Engineer: The target is a PaaI family thioesterase from Parahaliea.

Its sequence: MIDYHKEYGHLSGLERMRLFERDVEARFGMAANLGYEVASIAEGSVVYIYTPQESHINLIGGVHGGALASLLDTAMGGAAMTTLAPGERHTIVDLAVKFLRSLRQGDPDVSVEASVEHRGRRLGTVTGRILSADGKLIASGTATAMIL

The starting minibinder: SVEEYFTDSEIEKMKRIAARFYKQNKEGFVKAFLKNALPEDREEIKELLEGAAGSEDAFAKAAVKAAVIIVKNRKMEPEEVMAALVISYFSNN

Here is the predicted structure of the unmutated complex.
């Protein structure tokens, strides 16, 4: 496995996130699968846009809860990353998600918004929301990032 | 001009997002611009976007110009304007 921190750890976390945004073709793994558009990356927050996709649909045509959870995990992890100093790294150590409204293939795009609630020396807390085009809460999440 | 305030990458991102919202709810995106503009700039921005509302490509180009007005007159960074526009679009306004 490539040691991501060895290759990019010399950058601040904000710089790491913005480098990823600039090179969409270099996306891999879950980020490439989810296919979200990055609207903004700032200190302590990210805003993404997600289009419901056929590959993320459950048996009845709704976007799978796992895909929604993955969007929240990705956005909250990204928001936490933006607060890292050069040399720091992080790992998400818990994830809690609530599914409040269904999202179906063919529905308009949704926002995925995440922000750092608190950034301590060793731990950070992050929150995230997925909102429909008419402002209704699709899902919400919380996570804890351990700073290493 | 636009290049004074936005990199090529930022211009392309704004165009993609504007084209996306043109297809889904262009009136909602116009409202997001007006909410984030200084009061004295609102009529200019509204005319710019509504004058381009007949074409997705024209609307995307107008959106970049409208975003420059906000960046310049509110003295905001392009990334801040992008966030504010998208958040406003999705905040049921």

Analyst: All structures and binding effects discussed here are computed predictions, not experimental findings.

Engineer: If the I17V, V86A variant of the binder were made, would it lose grip on the target?

Analyst: Yes, its predicted grip loosens greatly, with no reliable bound structure. Binder Ile17 and Val86 both rest on target Ala39 and Ile49, so shortening them may hollow out a shared hydrophobic patch. The starting design remains the template, meaning the best design so far.

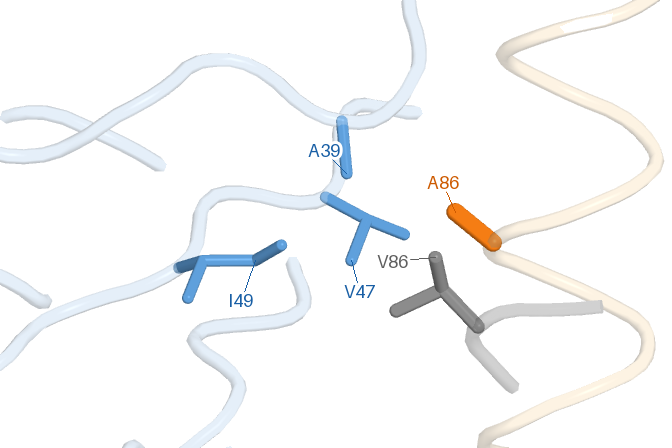
V86A near target Ala39, Val47 and Ile49, with the old side chain gray, the new one orange and target residues blue. Here and below, any dashes link polar atoms that lie close in one sampled model; some don't hold up in repeat predictions, and the text doesn't count them.

Engineer: Following M82K, F90L and N92H, how does the binder compare with the template?

Analyst: It is predicted to bind far worse, with no clear placement. In the template, Met82 meets target Ala39, Phe90 lies against target Asp109 to Ser111, Ser132 and Ala133, and Asn92 only grazes the target. Losing the broad ring or bringing charge near Ala39 could each hurt.

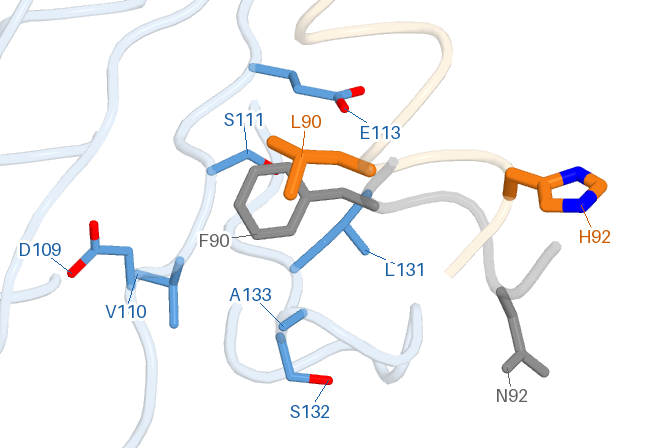
F90L and N92H near target Asp109, Ser111 and Ala133.

Engineer: Briefly: E79D, A83V, I87V and binding?

Analyst: Greatly impaired, by prediction. On the template's fifth helix, Glu79 hydrogen-bonds to the backbone of target Ile41, Ala83 brushes target Ser40, and Ile87 sits on target Val47. The variant has no dependable pose, so contacts cannot explain why such modest swaps cost so much.

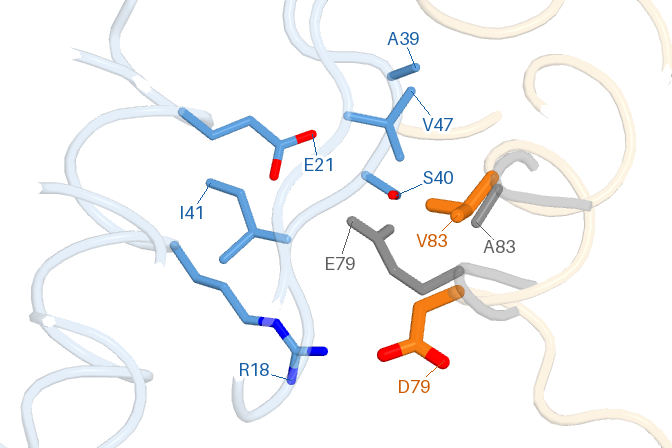
E79D and A83V laid onto the template's pose, near target Glu21, Ser40 and Ile41.

Engineer: Would a variant with E79Q, A83M and F90Y lose grip?

Analyst: Yes, its modelled grip loosens. Binder Gln79 gains hydrogen bonds to target Ser40, Met83 reaches across to target Val47, and Tyr90 bonds to the backbone of target Asp109. But binder Gln24 loses a hydrogen bond to Asp109, and Met82 leaves target Ala39. Those losses may outweigh the local gains, and the template stands.

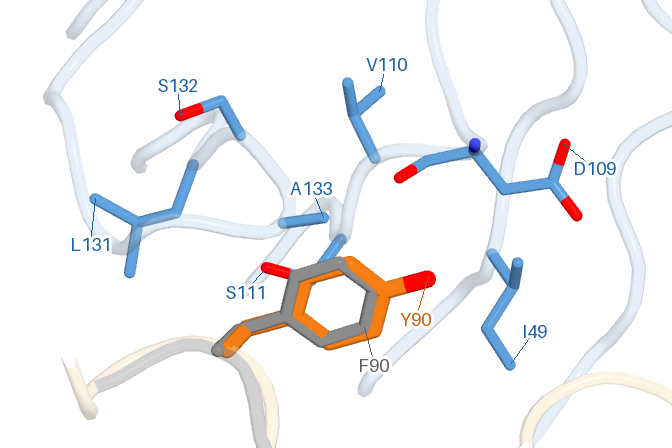
F90Y near target Asp109, Val110 and Leu131.

Engineer: With S9F, M82L and A83M, how does binding compare?

Analyst: It is predicted to be better, and this becomes the template. On the first helix, Ser9 has no steady partner, whereas Phe9 lies against target Glu21 and Arg22. Leu82 keeps the contact with target Ala39, and Met83 covers target Ser40, Ala42 and Ser45 to Val47, well beyond alanine's reach. Burying more surface probably helps, though no single swap can take the credit.

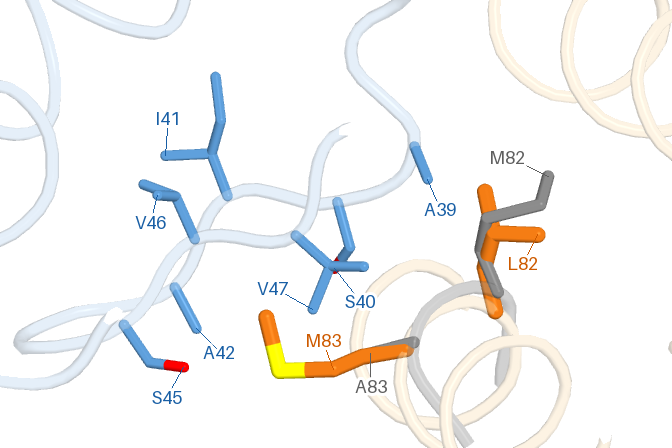
A83M and M82L near target Ala39, Ser40, Ser45 and Val47.

Engineer: In short, what do M83I, I87V, Y89W and F90Y do to binding?

Analyst: They impair it severely in the prediction, leaving the binder's position uncertain. Template Met83 and Ile87 both cover target Val47, while Tyr89 and Phe90 lie by target Ala133. Shortening one pair while enlarging the other may keep the helix from lying flat.

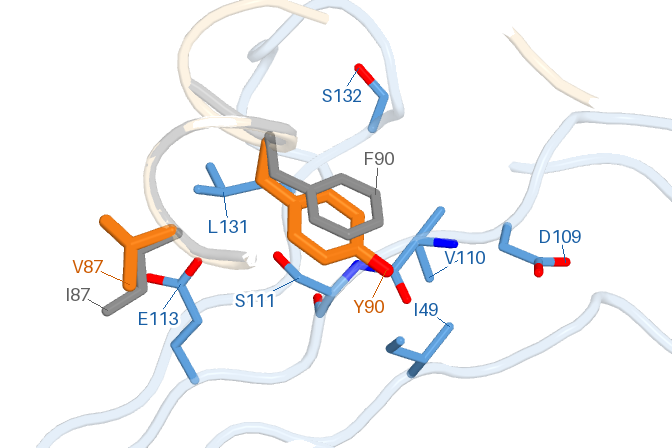
F90Y and I87V laid onto the template's pose, near target Asp109, Ser111 and Glu113.

Engineer: If R16E, I17V, F21L and I87V were made, would the grip weaken?

Analyst: Yes, it is expected to weaken sharply, and no convincing complex forms. Binder Arg16 has a salt bridge with target Glu37, which a glutamate would probably repel. The other swaps trim side chains that touch target Ala39, Ile49 and Val47, so the charge reversal is only one suspect.

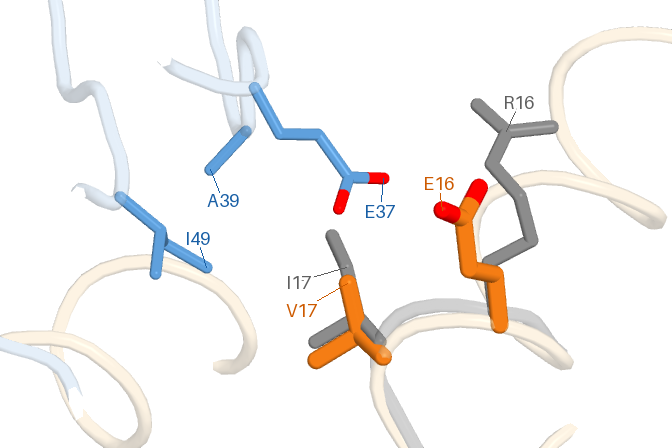
I17V and R16E laid onto the template's pose, near target Glu37, Ala39 and Ile49.

Engineer: After V86L, I87T and N93R, how does the variant stand against the template?

Analyst: Its computed binding is far worse, without a settled pose. Template Val86 fits against target Ala39, Val47 and Ile49, Ile87 shares Val47, and Asn93 bonds to the backbone of target Asp134. Leucine may be too long for the valine's space, but these swaps cannot be separated here.

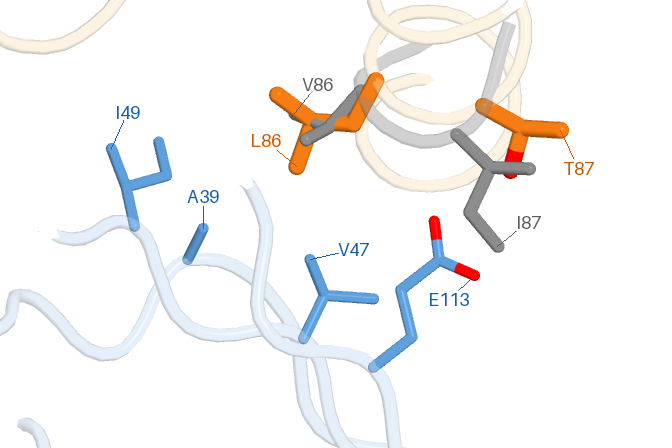
V86L and I87T near target Ala39, Val47, Ile49 and Glu113.

Engineer: Briefly: F21M, L82Q, M83Q, I87W and binding?

Analyst: A large predicted loss, with no trustworthy placement. In the template, these positions cover target Ile49, Ala39 and Val47. The polar glutamines may suit that nonpolar surface poorly, and tryptophan may crowd it.

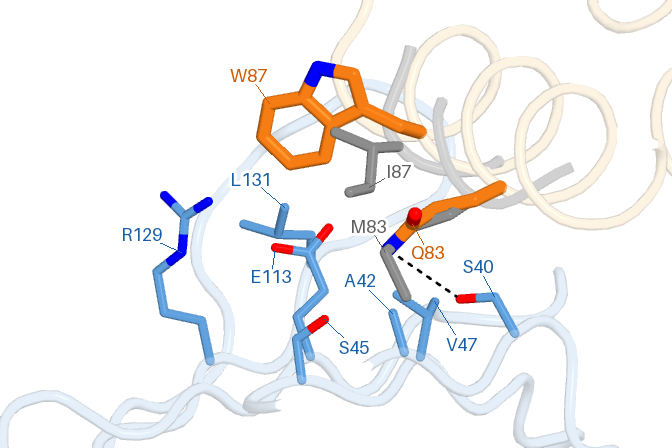
M83Q and I87W near target Ser40, Ser45, Val47 and Glu113.

Engineer: Would the K26P, I87T variant lose its hold?

Analyst: No, its predicted hold tightens, and both swaps enter the template. Position 26, in the binder's second helix, has no lasting target contact as lysine or proline. Thr87 only skims target Val47 and Glu113, where isoleucine presses on Val47. The contacts don't explain the gain.

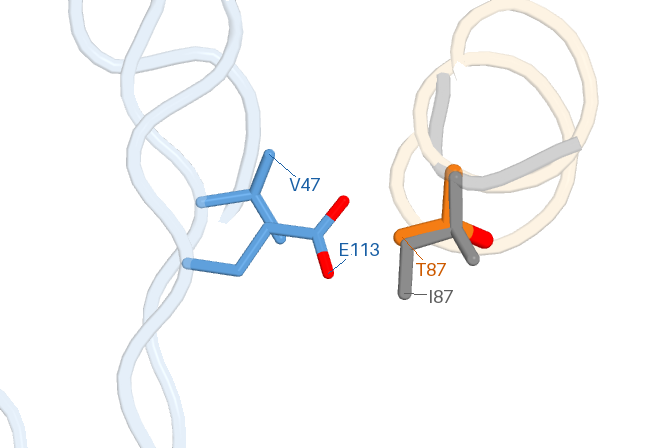
I87T near target Val47 and Glu113.

Engineer: Following F21L, M83K and N92Q, how does the binder compare?

Analyst: It is predicted to bind better, so all three carry forward. Leu21 keeps the contact with target Ile49, Lys83 trades packing on target Val47 for a hydrogen bond to target Ser45, and Gln92 settles against target Asp134. Lysine may fit because its carbon chain can lie on target Ser40 while its tip finds a hydroxyl, though its own contribution is not isolated.

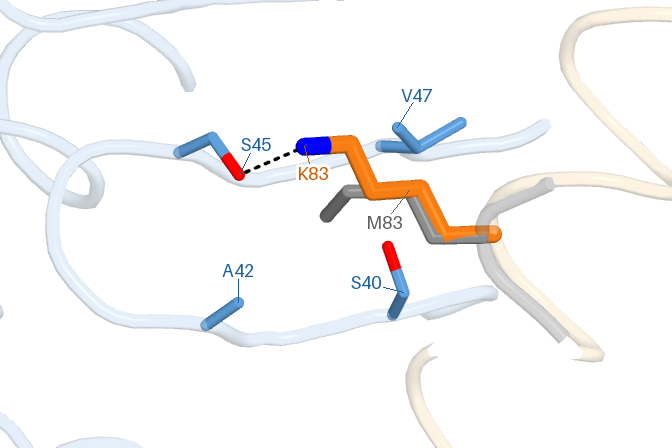
M83K near target Ser40, Ser45 and Val47.

Engineer: Q24L with K83M?

Analyst: Predicted binding falls steeply. Binder Gln24 hydrogen-bonds to the side chain and backbone of target Asp109, which leucine can only lean on. Met83 regains target Val47 but gives up the bond to target Ser45, and binder Leu21 leaves target Ile49. New hydrogen bonds appear elsewhere, so the size of the drop is hard to account for.

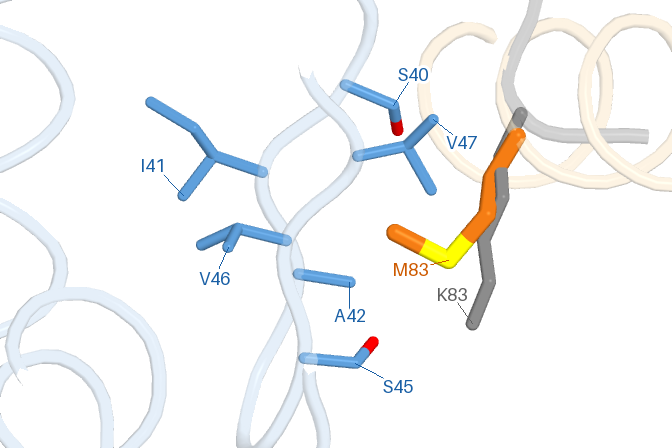
K83M near target Ser40, Ser45, Val46 and Val47.

Engineer: If the variant carried K13I, R16K, L21R and F90L, would it lose grip?

Analyst: Yes, its modelled grip is far looser, with no well-defined pose. Binder Lys13 pairs with target Glu21 and bonds to the backbone of target Ala39, and an isoleucine side chain can do neither. The variant also alters the partner of target Glu37, puts charge near target Ile49 and removes the binder's Phe90 ring, so several causes are plausible.

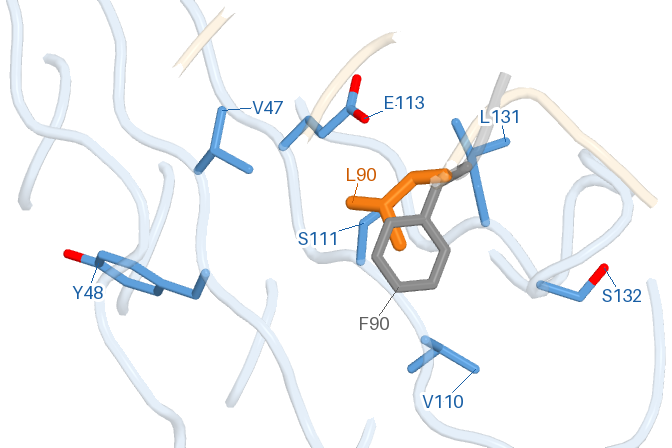
F90L laid onto the template's pose, near target Val110, Ser111 and Ser132.

Engineer: With E3K, Q24L, E79D and Y89F, how does it compare with the template?

Analyst: Its predicted binding is better, making it the new template. Asp79 keeps the bond to the backbone of target Ile41 and adds one from its own backbone to target Ser40, though it stays near the like-charged target Glu21. Leu24 retains only target Pro108, Lys3 has no steady contact, and Phe89, like the tyrosine, grazes target Ala133. Q24L and E79D also occur in losing variants, so the accompanying swaps appear to matter.

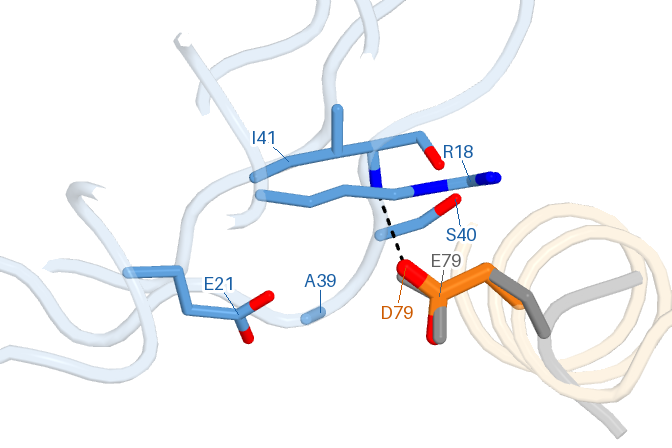
E79D near target Glu21, Ser40 and Ile41.

Engineer: Briefly: F9N, R20F, T87Y and binding?

Analyst: Heavily impaired in the prediction, with no credible bound arrangement. Binder Arg20 forms salt bridges with target Glu37 and Asp109 and a hydrogen bond with target Thr51, none of which phenylalanine can supply. That is a likely cost, alongside losing binder Phe9's ring and adding bulk by target Glu113.

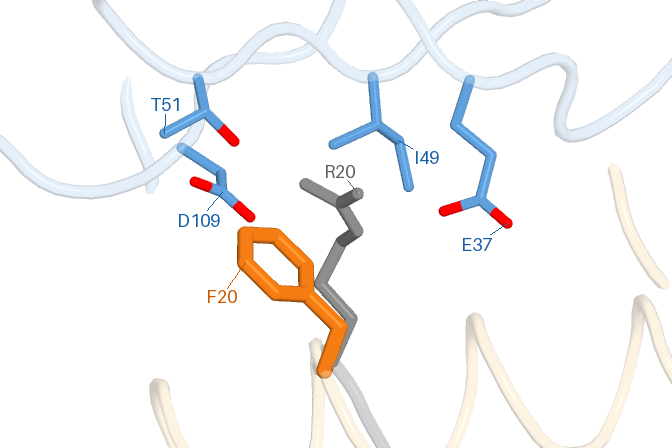
R20F laid onto the template's pose, near target Glu37, Ile49, Thr51 and Asp109.

Engineer: Would F9I with F90Y loosen the grip?

Analyst: Yes, it is predicted to loosen. Ile9 keeps target Arg22 but loses target Glu21. Tyr90 again bonds to the backbone of target Asp109, while binder Asp79 stops packing against target Ser40. The added hydrogen bond may not repay the lost packing and the cost of taking a hydroxyl out of water.

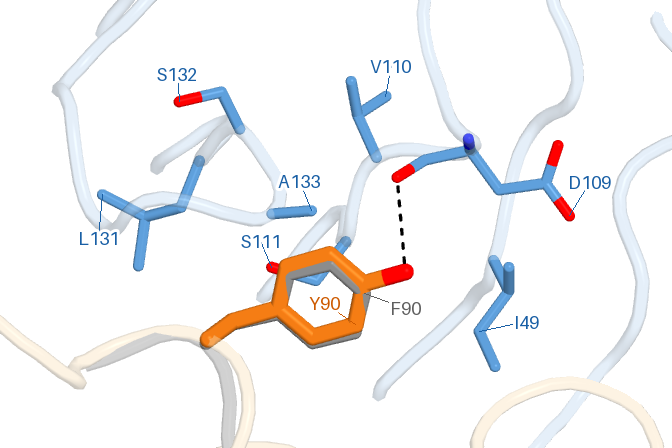
F90Y near target Asp109, Ser111 and Leu131.

Engineer: After F89W and F90Q, how does binding compare?

Analyst: It is computed to be far worse. Trp89 sits more fully on target Ala133, and Gln90 hydrogen-bonds to target Ser111 and the backbones of Leu131 and Ser132. But most of binder Phe90's packing is gone, and Thr87 leaves target Glu113. This suggests that polar bonds are a poor substitute for the ring here.

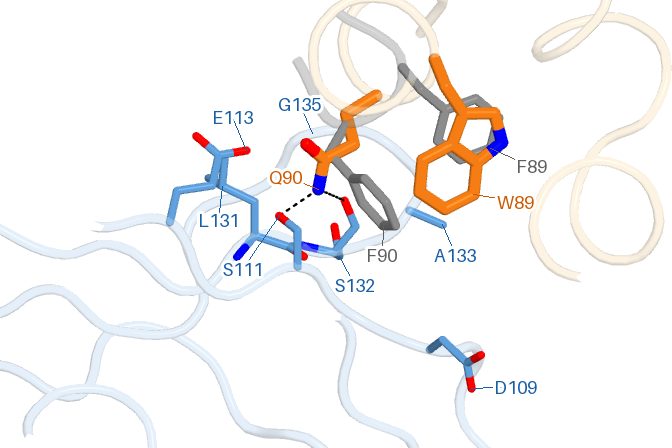
F90Q and F89W near target Ser111, Leu131, Ser132 and Ala133.

Engineer: In short, K13R, L21S, T87V and binding?

Analyst: Much weaker by prediction, with the placement unresolved. Arginine keeps binder Lys13's charge but may not fit between target Glu21 and the Ala39 backbone. Ser21 replaces a light contact with target Ile49, and Val87 removes a hydroxyl beside target Glu113, so the cause is uncertain.

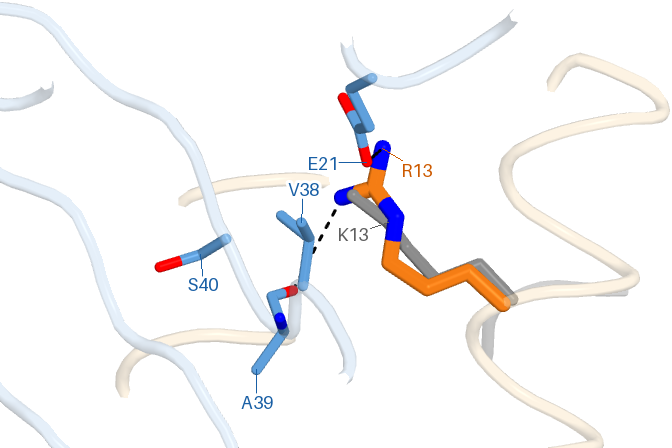
K13R near target Glu21 and Ala39.

Engineer: Which design is best overall?

Analyst: The template carrying E3K, S9F, F21L, Q24L, K26P, E79D, M82L, A83K, I87T, Y89F and N92Q. It is predicted to bind far better than the start, with a confidently modelled interface.

Its sequence: SVKEYFTDFEIEKMKRIAARLYKLNPEGFVKAFLKNALPEDREEIKELLEGAAGSEDAFAKAAVKAAVIIVKNRKMEPDEVLKALVTSFFSQN

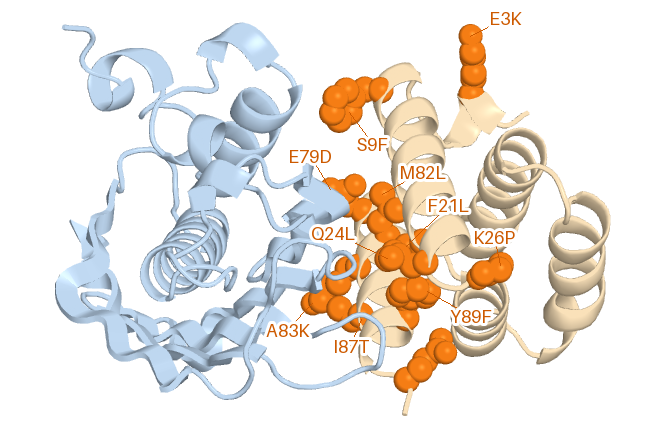
The final complex, with the target pale blue, the binder pale orange and side chains that differ from the start as orange spheres.

Engineer: What does this target want from a binder?

Analyst: The predictions favor two helices lying across its strands. The first brings positive charges to target acids: Lys13 to Glu21, Arg16 to Glu37, and Arg20 to both Glu37 and Asp109. Binder Phe9 adds a ring against target Glu21 and Arg22. Binder Ile17 and, from the fifth helix, Val86 supply compact hydrophobic side chains for target Ala39, Val47 and Ile49. The fifth helix also offers hydrogen bonds, from Asp79 and Lys83 to target Ser40, Ile41 and Ser45, a small Thr87 beside target Glu113, and the plain ring of Phe90 against target Val110, Ser111 and Leu131 to Ala133.

Because the swaps come in groups, each preference is an inference. The predictions disfavor variants that remove or reverse those positive charges, shrink Ile17, resize Val86, put a large aromatic at binder position 87, or replace Phe90, even with a residue that adds hydrogen bonds.